Researcher: The target is an ArsR-type helix-turn-helix domain protein from an unclassified Bacteroidota bacterium.

Its sequence is MLDTLITSKTRLRLLFTLFVDPNNEGYLRGFANDFGDSTNAIRKELNRLYEAQYLVKFDKGNRVYYKANTQHVLYQDLQRLLITVQNNEGTKSNQL

The starting binder is DDDDDEDEDDDEEDDEDERRRSRVMRWLNRYPGPRLIRALIRYAREVIRALAGSSSEDSRRLVLAAKALIYLILN

Modelled complex:
Amino acid sequence: MLDTLITSKTRLRLLFTLFVDPNNEGYLRGFANDFGDSTNAIRKELNRLYEAQYLVKFDKGNRVYYKANTQHVLYQDLQRLLITVQNNEGTKSNQL
Amino acid sequence: DDDDDEDEDDDEEDDEDERRRSRVMRWLNRYPGPRLIRALIRYAREVIRALAGSSSEDSRRLVLAAKALIYLILN
């Protein structure tokens, strides 16, 4: 149970980081450093999102970078949902 | 020691996108993951419920996105 929530937390961090601002880009070790997660956890989630076509990837120097696929038909709607939840949770008590 | 506080001379690129990204990361680090997950699922379910039966293309696409978000959280 707790491991599933940790995995989902990594995925949600990638979604918020990459979808709220589509100009954001990053590579595996950069995400691992920013999130404090292992590179294996980040790689797993990047692969999932890429295979589901939510991300695009490109070569830049010696690294593979990822960013949101703004051509995805649901991109704008997902972005809107994420921003709305972020705003709602920032304005009210933390409650489960 | 060798932990030198480096010059903070990268404020040259004063970029609202960079400041916004930094705020998102700080928020994500402070907000408990399980609480965020529950908030996302709750809101996505509310969207689906509120827009059930709507024939608007925008509403249908938003419902699909809410379902996709729940799927991404649970799988």

Where is the site?

Modeller: It is mostly helical, with hydrophobic target residues such as L12, F16, L81 and V85 among charged ones such as R11, D77 and E89. All structures and binding outcomes here are computer predictions, not measurements.

Researcher: With the starting binder as the baseline, what does D17N do? The binder's D17, in helix 1, has no steady target contact.

Modeller: Computed binding stays level. N17 only grazes target N24 and E25, and the baseline stands.

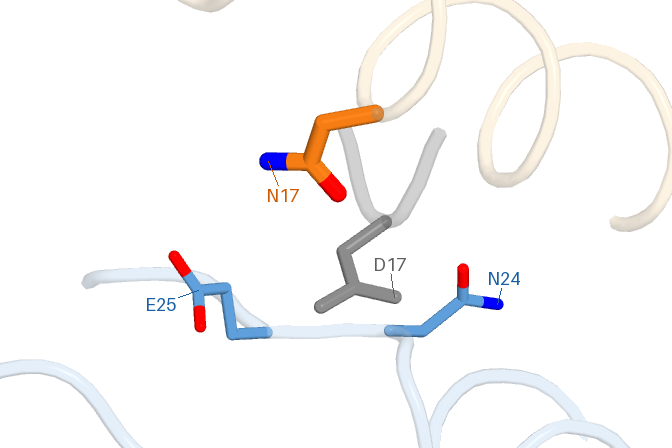
D17N near target N24 and E25, with the old binder overlaid on the new pose; old side chains are gray, new ones orange and target residues blue. Dashes in these pictures mark polar contacts in a single prediction; the discussion ignores those that don't recur across predictions.

Researcher: What about D17N with L28A and L36G? Binder L28 rests against target R13 and F16, and L36, in helix 2, against F16.

Modeller: Computed binding goes down. The pose shifts, and all three new residues hardly reach the target. Uncovering F16 may be the cost, though neither leucine is replaced alone.

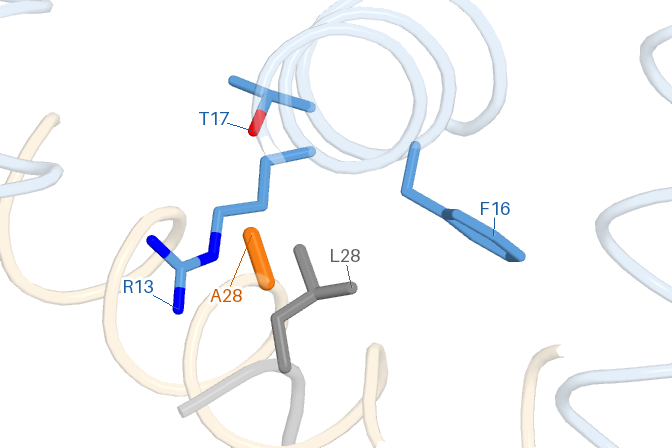
L28A with target R13, F16 and T17.

Researcher: And I37K? This helix 2 isoleucine lies against target L12.

Modeller: The complex is predicted to be about as stable as before. Lysine only brushes L12, suggesting that contact contributes little. The baseline keeps I37.

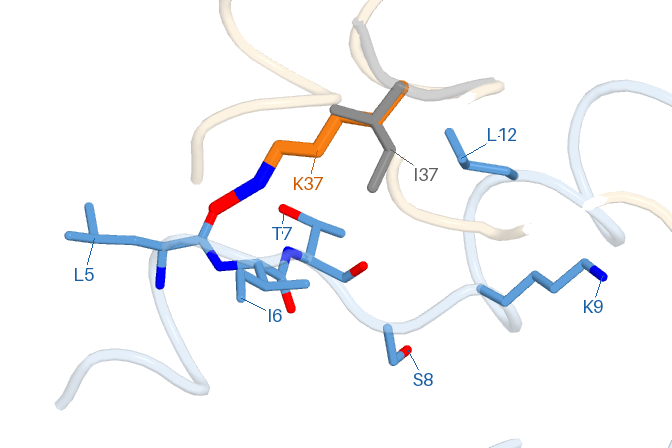
I37K with target S8, K9 and L12.

Researcher: Take D17N, R21M and R45L together. Binder R21, in helix 1, skims target N24 and E25, while D17 and R45 have no steady contact.

Modeller: Computed binding goes up, and all three enter the baseline. M21 settles against target T17, N24 and F31. N17 hydrogen-bonds to the E25 backbone, and binder R20 gains hydrogen bonds to N23 and N24. L45 stays out of contact. Flexible, nonpolar methionine plausibly suits the patch at F31, but its share cannot be separated from the others'.

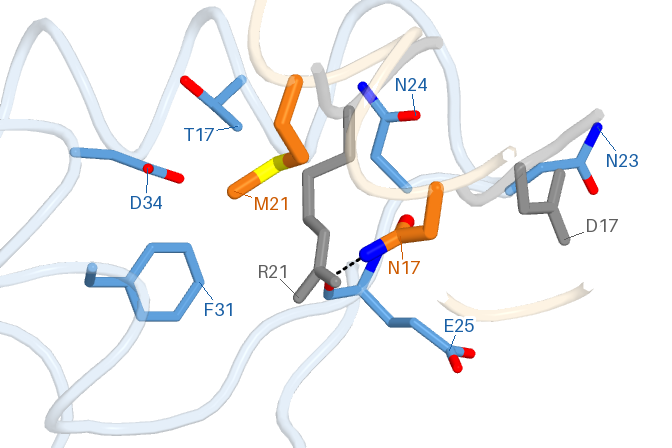
R21M and D17N with target T17, N24, E25 and F31, the old binder overlaid on the new pose.

Researcher: How does Y31R fare? This helix 1 tyrosine contacts target E89 and S93 and hydrogen-bonds to the E89 backbone.

Modeller: It is predicted to destabilize the complex, so Y31 stays. Arginine barely reaches E89, G90 and S93. The broad ring probably fits this helix surface better than a flexible chain, even one opposite in charge to E89.

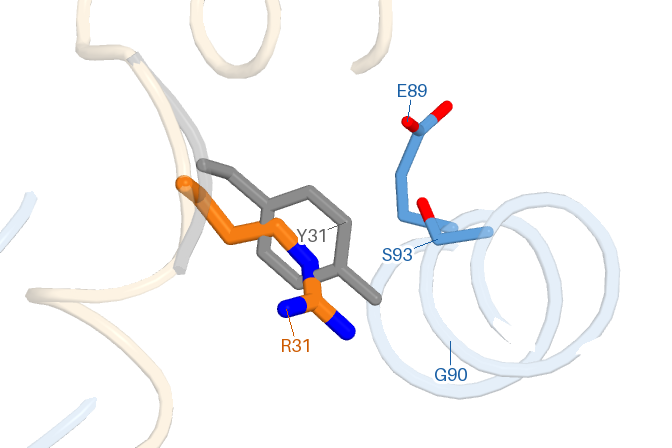
Y31R with target E89, G90 and S93.

Researcher: What about L40E, R61K and L69Q? In helix 2, L40 meets target L12, F16 and V85. In helix 3, R61 touches L74 and forms a salt bridge with D77, and L69 contacts L81.

Modeller: Computed binding goes down sharply, with no reliable pose. Burying polar groups against hydrophobic residues is a likely cause, though the replacements are not separated.

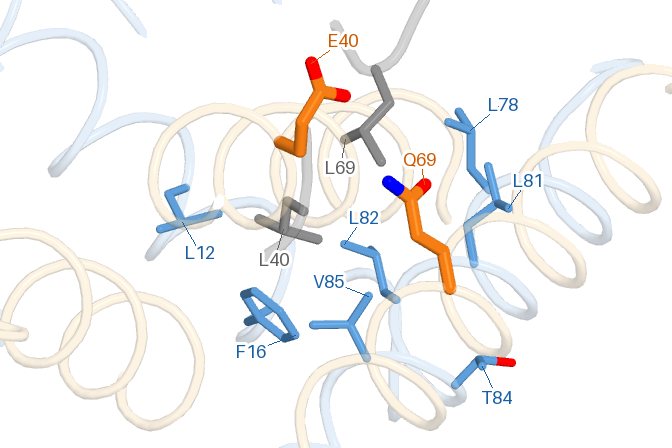
L40E and L69Q on the baseline pose, with target L12, F16, L81 and V85.

Researcher: And R61H, L62S and L72A, all in helix 3? R61 pairs with target D77, and L62 touches D77 and L81. L72 lies against R11 and Y54, its backbone hydrogen-bonding to R11.

Modeller: The set is predicted to destabilize the complex greatly. H61 contacts V73 and L74 without the salt bridge, S62 hydrogen-bonds to D77, and A72 keeps only the backbone bond. The new hydrogen bond apparently cannot offset the lost charge pair and packing.

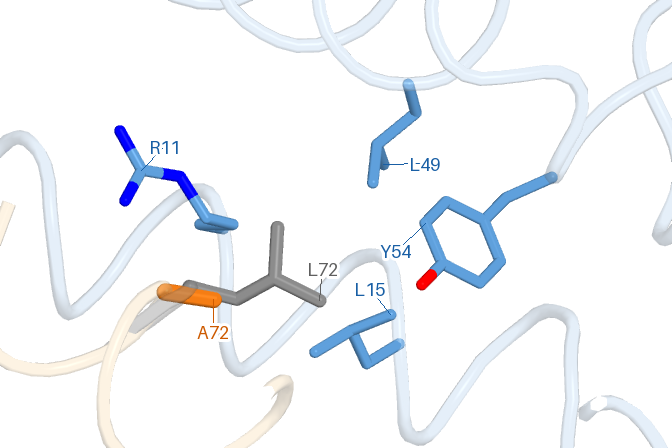
L72A with target R11, L15 and Y54.

Researcher: What of M21L, A66V and L69F? M21 sits on target T17, N24 and F31. In helix 3, A66 grazes L81 and L69 rests on it.

Modeller: Computed binding falls steeply, and no dependable pose emerges. All three remain hydrophobic, so shape may be the problem, perhaps crowding near L81.

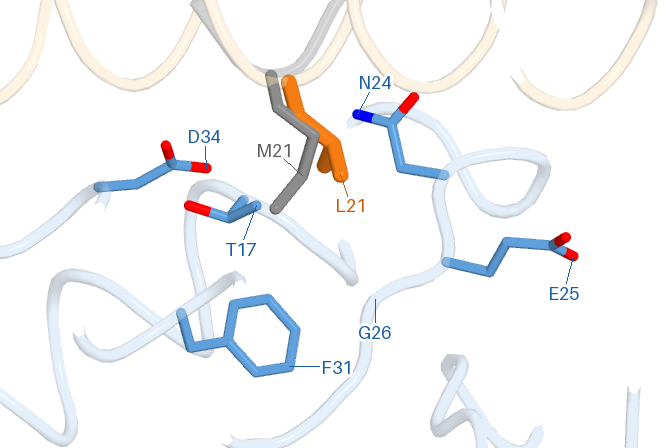
M21L with target T17, N24 and F31.

Researcher: What does V24I do? This helix 1 valine touches target T17.

Modeller: Computed binding holds steady. Isoleucine also reaches F16, so the extra carbon seems to fit without adding much. V24 remains.

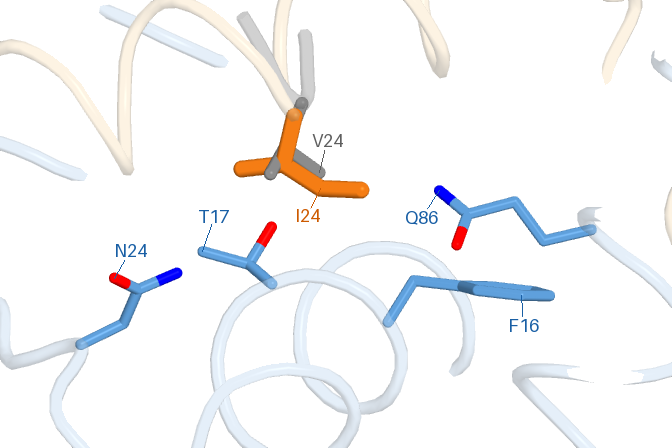
V24I with target F16 and T17.

Researcher: Consider L36G, Y43H and A66V. Binder L36 now only skims target L12, F16 and E89. Y43, in helix 2, covers L81, T84 and V85, and A66 grazes L81.

Modeller: The prediction is a large destabilization, without a trustworthy pose. Histidine offers less nonpolar surface than tyrosine and glycine can loosen a helix, but valine could also be responsible.

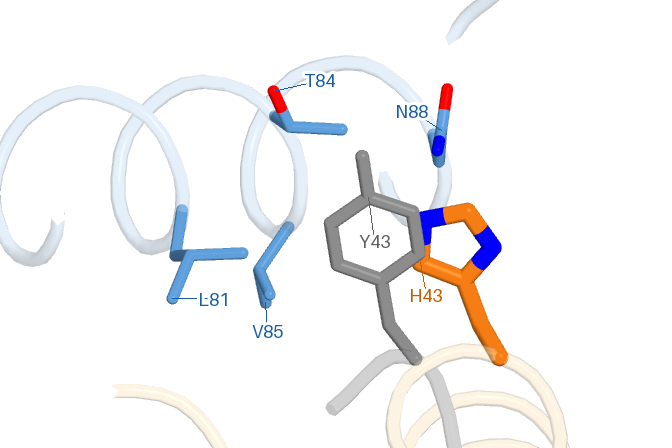
Y43H with target L81, T84 and V85.

Researcher: What about M25F, L40Y and L72R? In helix 1, M25 contacts target D34 and F35. L40 meets L12, F16 and V85, and L72 meets R11 and Y54.

Modeller: Computed binding goes far down, leaving no credible pose. The rings may be too bulky, or arginine may repel target R11.

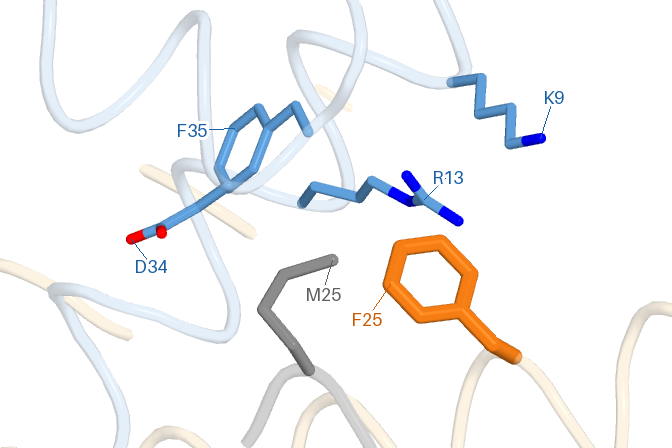
M25F on the baseline pose, with target R13, D34 and F35.

Researcher: And A65G? This helix 3 alanine nestles against target L74, D77 and L78.

Modeller: Predicted stability is essentially unchanged. Glycine touches those residues only lightly, while binder L69 gains contact with L78, which may compensate. The baseline retains A65.

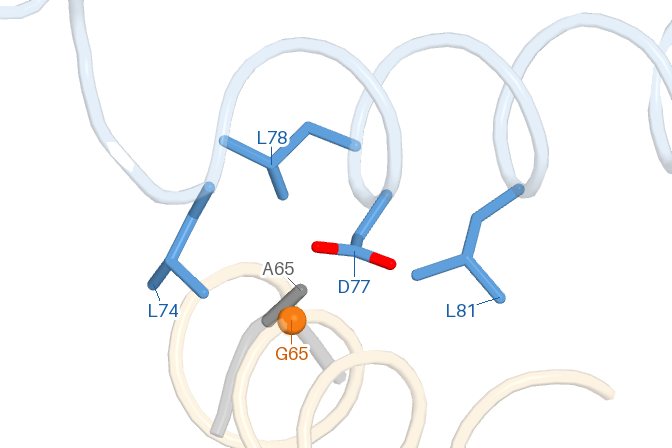
A65G with target L74, D77, L78 and L81.

Researcher: How about D14E, I37Y and A39V? Binder D14, in helix 1, forms a salt bridge with target K60 and lies near the like-charged E25. In helix 2, I37 touches L12 and A39 touches E89.

Modeller: Together they are predicted to destabilize the complex. E14 has no steady contact, Y37 lies on S8 instead of L12, and V39 still meets E89. The lost salt bridge may matter, as may lost packing by binder M25 and L72.

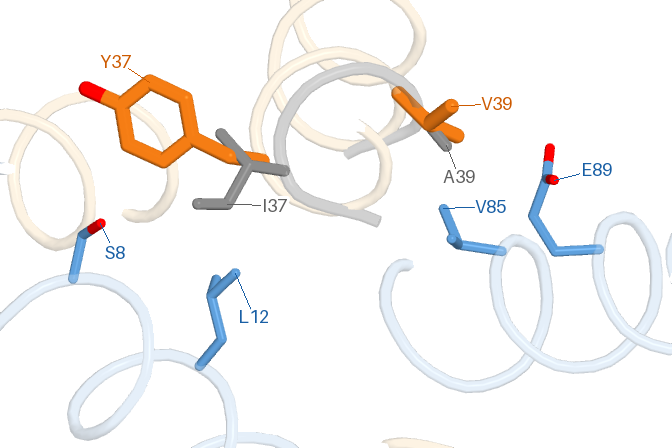
I37Y and A39V with target S8, L12 and E89.

Researcher: What happens with R30Q, A65V and L69K? Binder R30 has no steady contact, A65 faces target L74, D77 and L78, and L69 rests on L81.

Modeller: Computed binding drops a long way, and the pose becomes uncertain. Valine may crowd a tight spot, and lysine would put a charge among leucines.

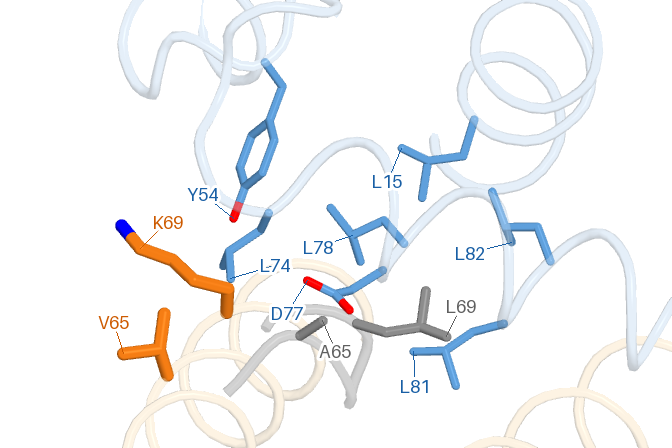
L69K and A65V on the baseline pose, with target L74, D77, L78 and L81.

Researcher: And M21F, L36F and L69V? M21 contacts target T17, N24 and F31, L36 skims L12, F16 and E89, and L69 touches L81.

Modeller: A strong destabilization is predicted. F36 gains packing against F16, V85, Q86 and E89, but the pose shifts. F21 loses steady contact, V69 hardly reaches L81, and binder N17 and R20 lose hydrogen bonds. Packing gained in one place seems outweighed by losses elsewhere.

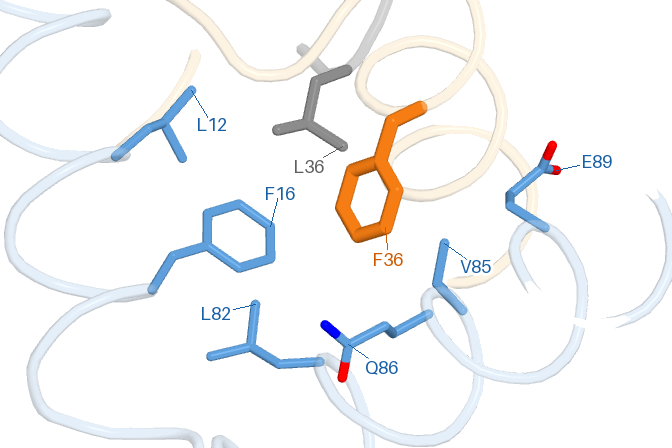
L36F with target F16, V85, Q86 and E89.

Researcher: What about L72E? The leucine lies against target R11 and Y54, with a backbone hydrogen bond to R11.

Modeller: Computed binding hardly moves. Glutamate keeps that bond, loses Y54 and forms salt bridges with R11 and R48. Charge pairing appears to trade evenly for nonpolar contact, and L72 stays.

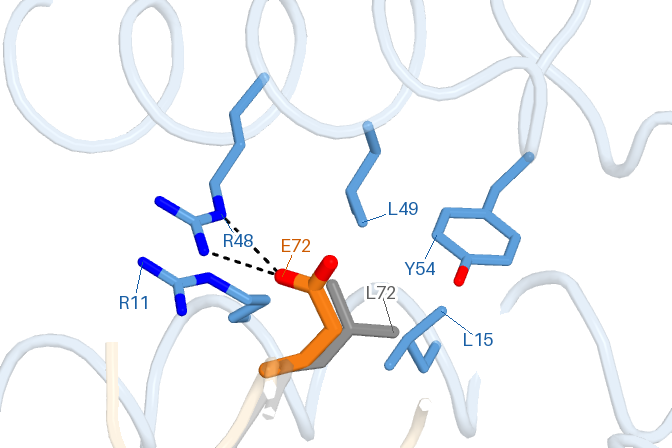
L72E with target R11, R48 and Y54.

Researcher: What does P32L do? This proline, in the loop after binder helix 1, has no steady target contact.

Modeller: It is predicted to stabilize the complex and joins the baseline. Leucine reaches target K9, L12 and R13, probably covering both L12 and the nonpolar stems of the two basic residues. Removing proline may also free the loop. The gain comes despite lost hydrogen bonds from binder N29 to R13 and from Y31 to E89.

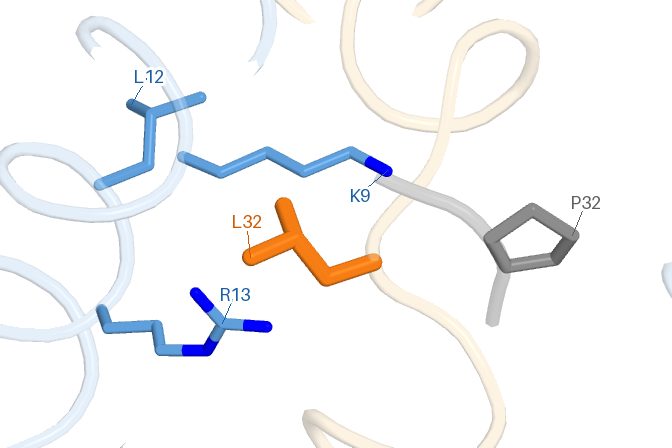
P32L with target K9, L12 and R13, the old binder overlaid on the new pose.

Researcher: And G33H, Y43W and V47L? The loop residue G33 grazes target K9. In helix 2, Y43 covers L81, T84 and V85, and V47 grazes L81.

Modeller: Computed binding goes down heavily. H33 has no steady contact, W43 trades L81 for N88, and L47 still only grazes L81. Binder D14 also loses its salt bridge with K60. Uncovering L81 or losing glycine's flexibility could contribute, but the contacts do not settle it.

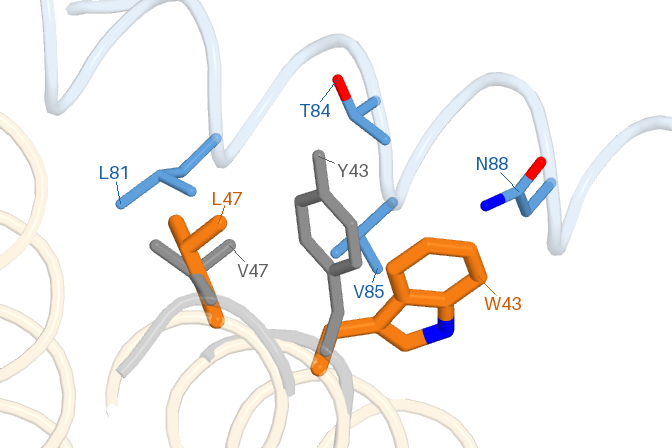
Y43W and V47L with target L81, T84, V85 and N88.

Researcher: Which design is best overall?

Modeller: The one carrying D17N, R21M, P32L and R45L, whose computed binding is far above the start's.

Its sequence is DDDDDEDEDDDEEDDENERRMSRVMRWLNRYLGPRLIRALIRYALEVIRALAGSSSEDSRRLVLAAKALIYLILN

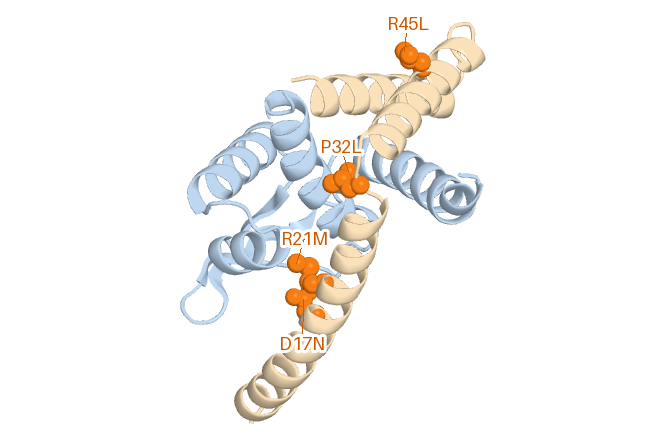
The final complex, with the target pale blue, the binder pale orange and side chains that differ from the start as orange spheres.

Researcher: What does this target want from a binder?

Modeller: The predictions favor well-fitted nonpolar side chains: binder L28, L32 and L40 around target L12 and F16, and Y43, L62 and L69 around L81. They favor tyrosine over arginine at 31, a small residue at 65, and M21 near target F31 alongside N17. At the edges, the best design pairs binder D14 with K60 and R61 with D77. Position 72 accepts leucine or glutamate, 24 valine or isoleucine, and 37 isoleucine or lysine.

They disfavor putting charge into the hydrophobic centre, shrinking its leucines, or adding bulk where packing is already close. Every design replacing L40, Y43 or L69 has much lower computed binding, but each changes several residues, so these are cautions about combinations more than verdicts on single positions.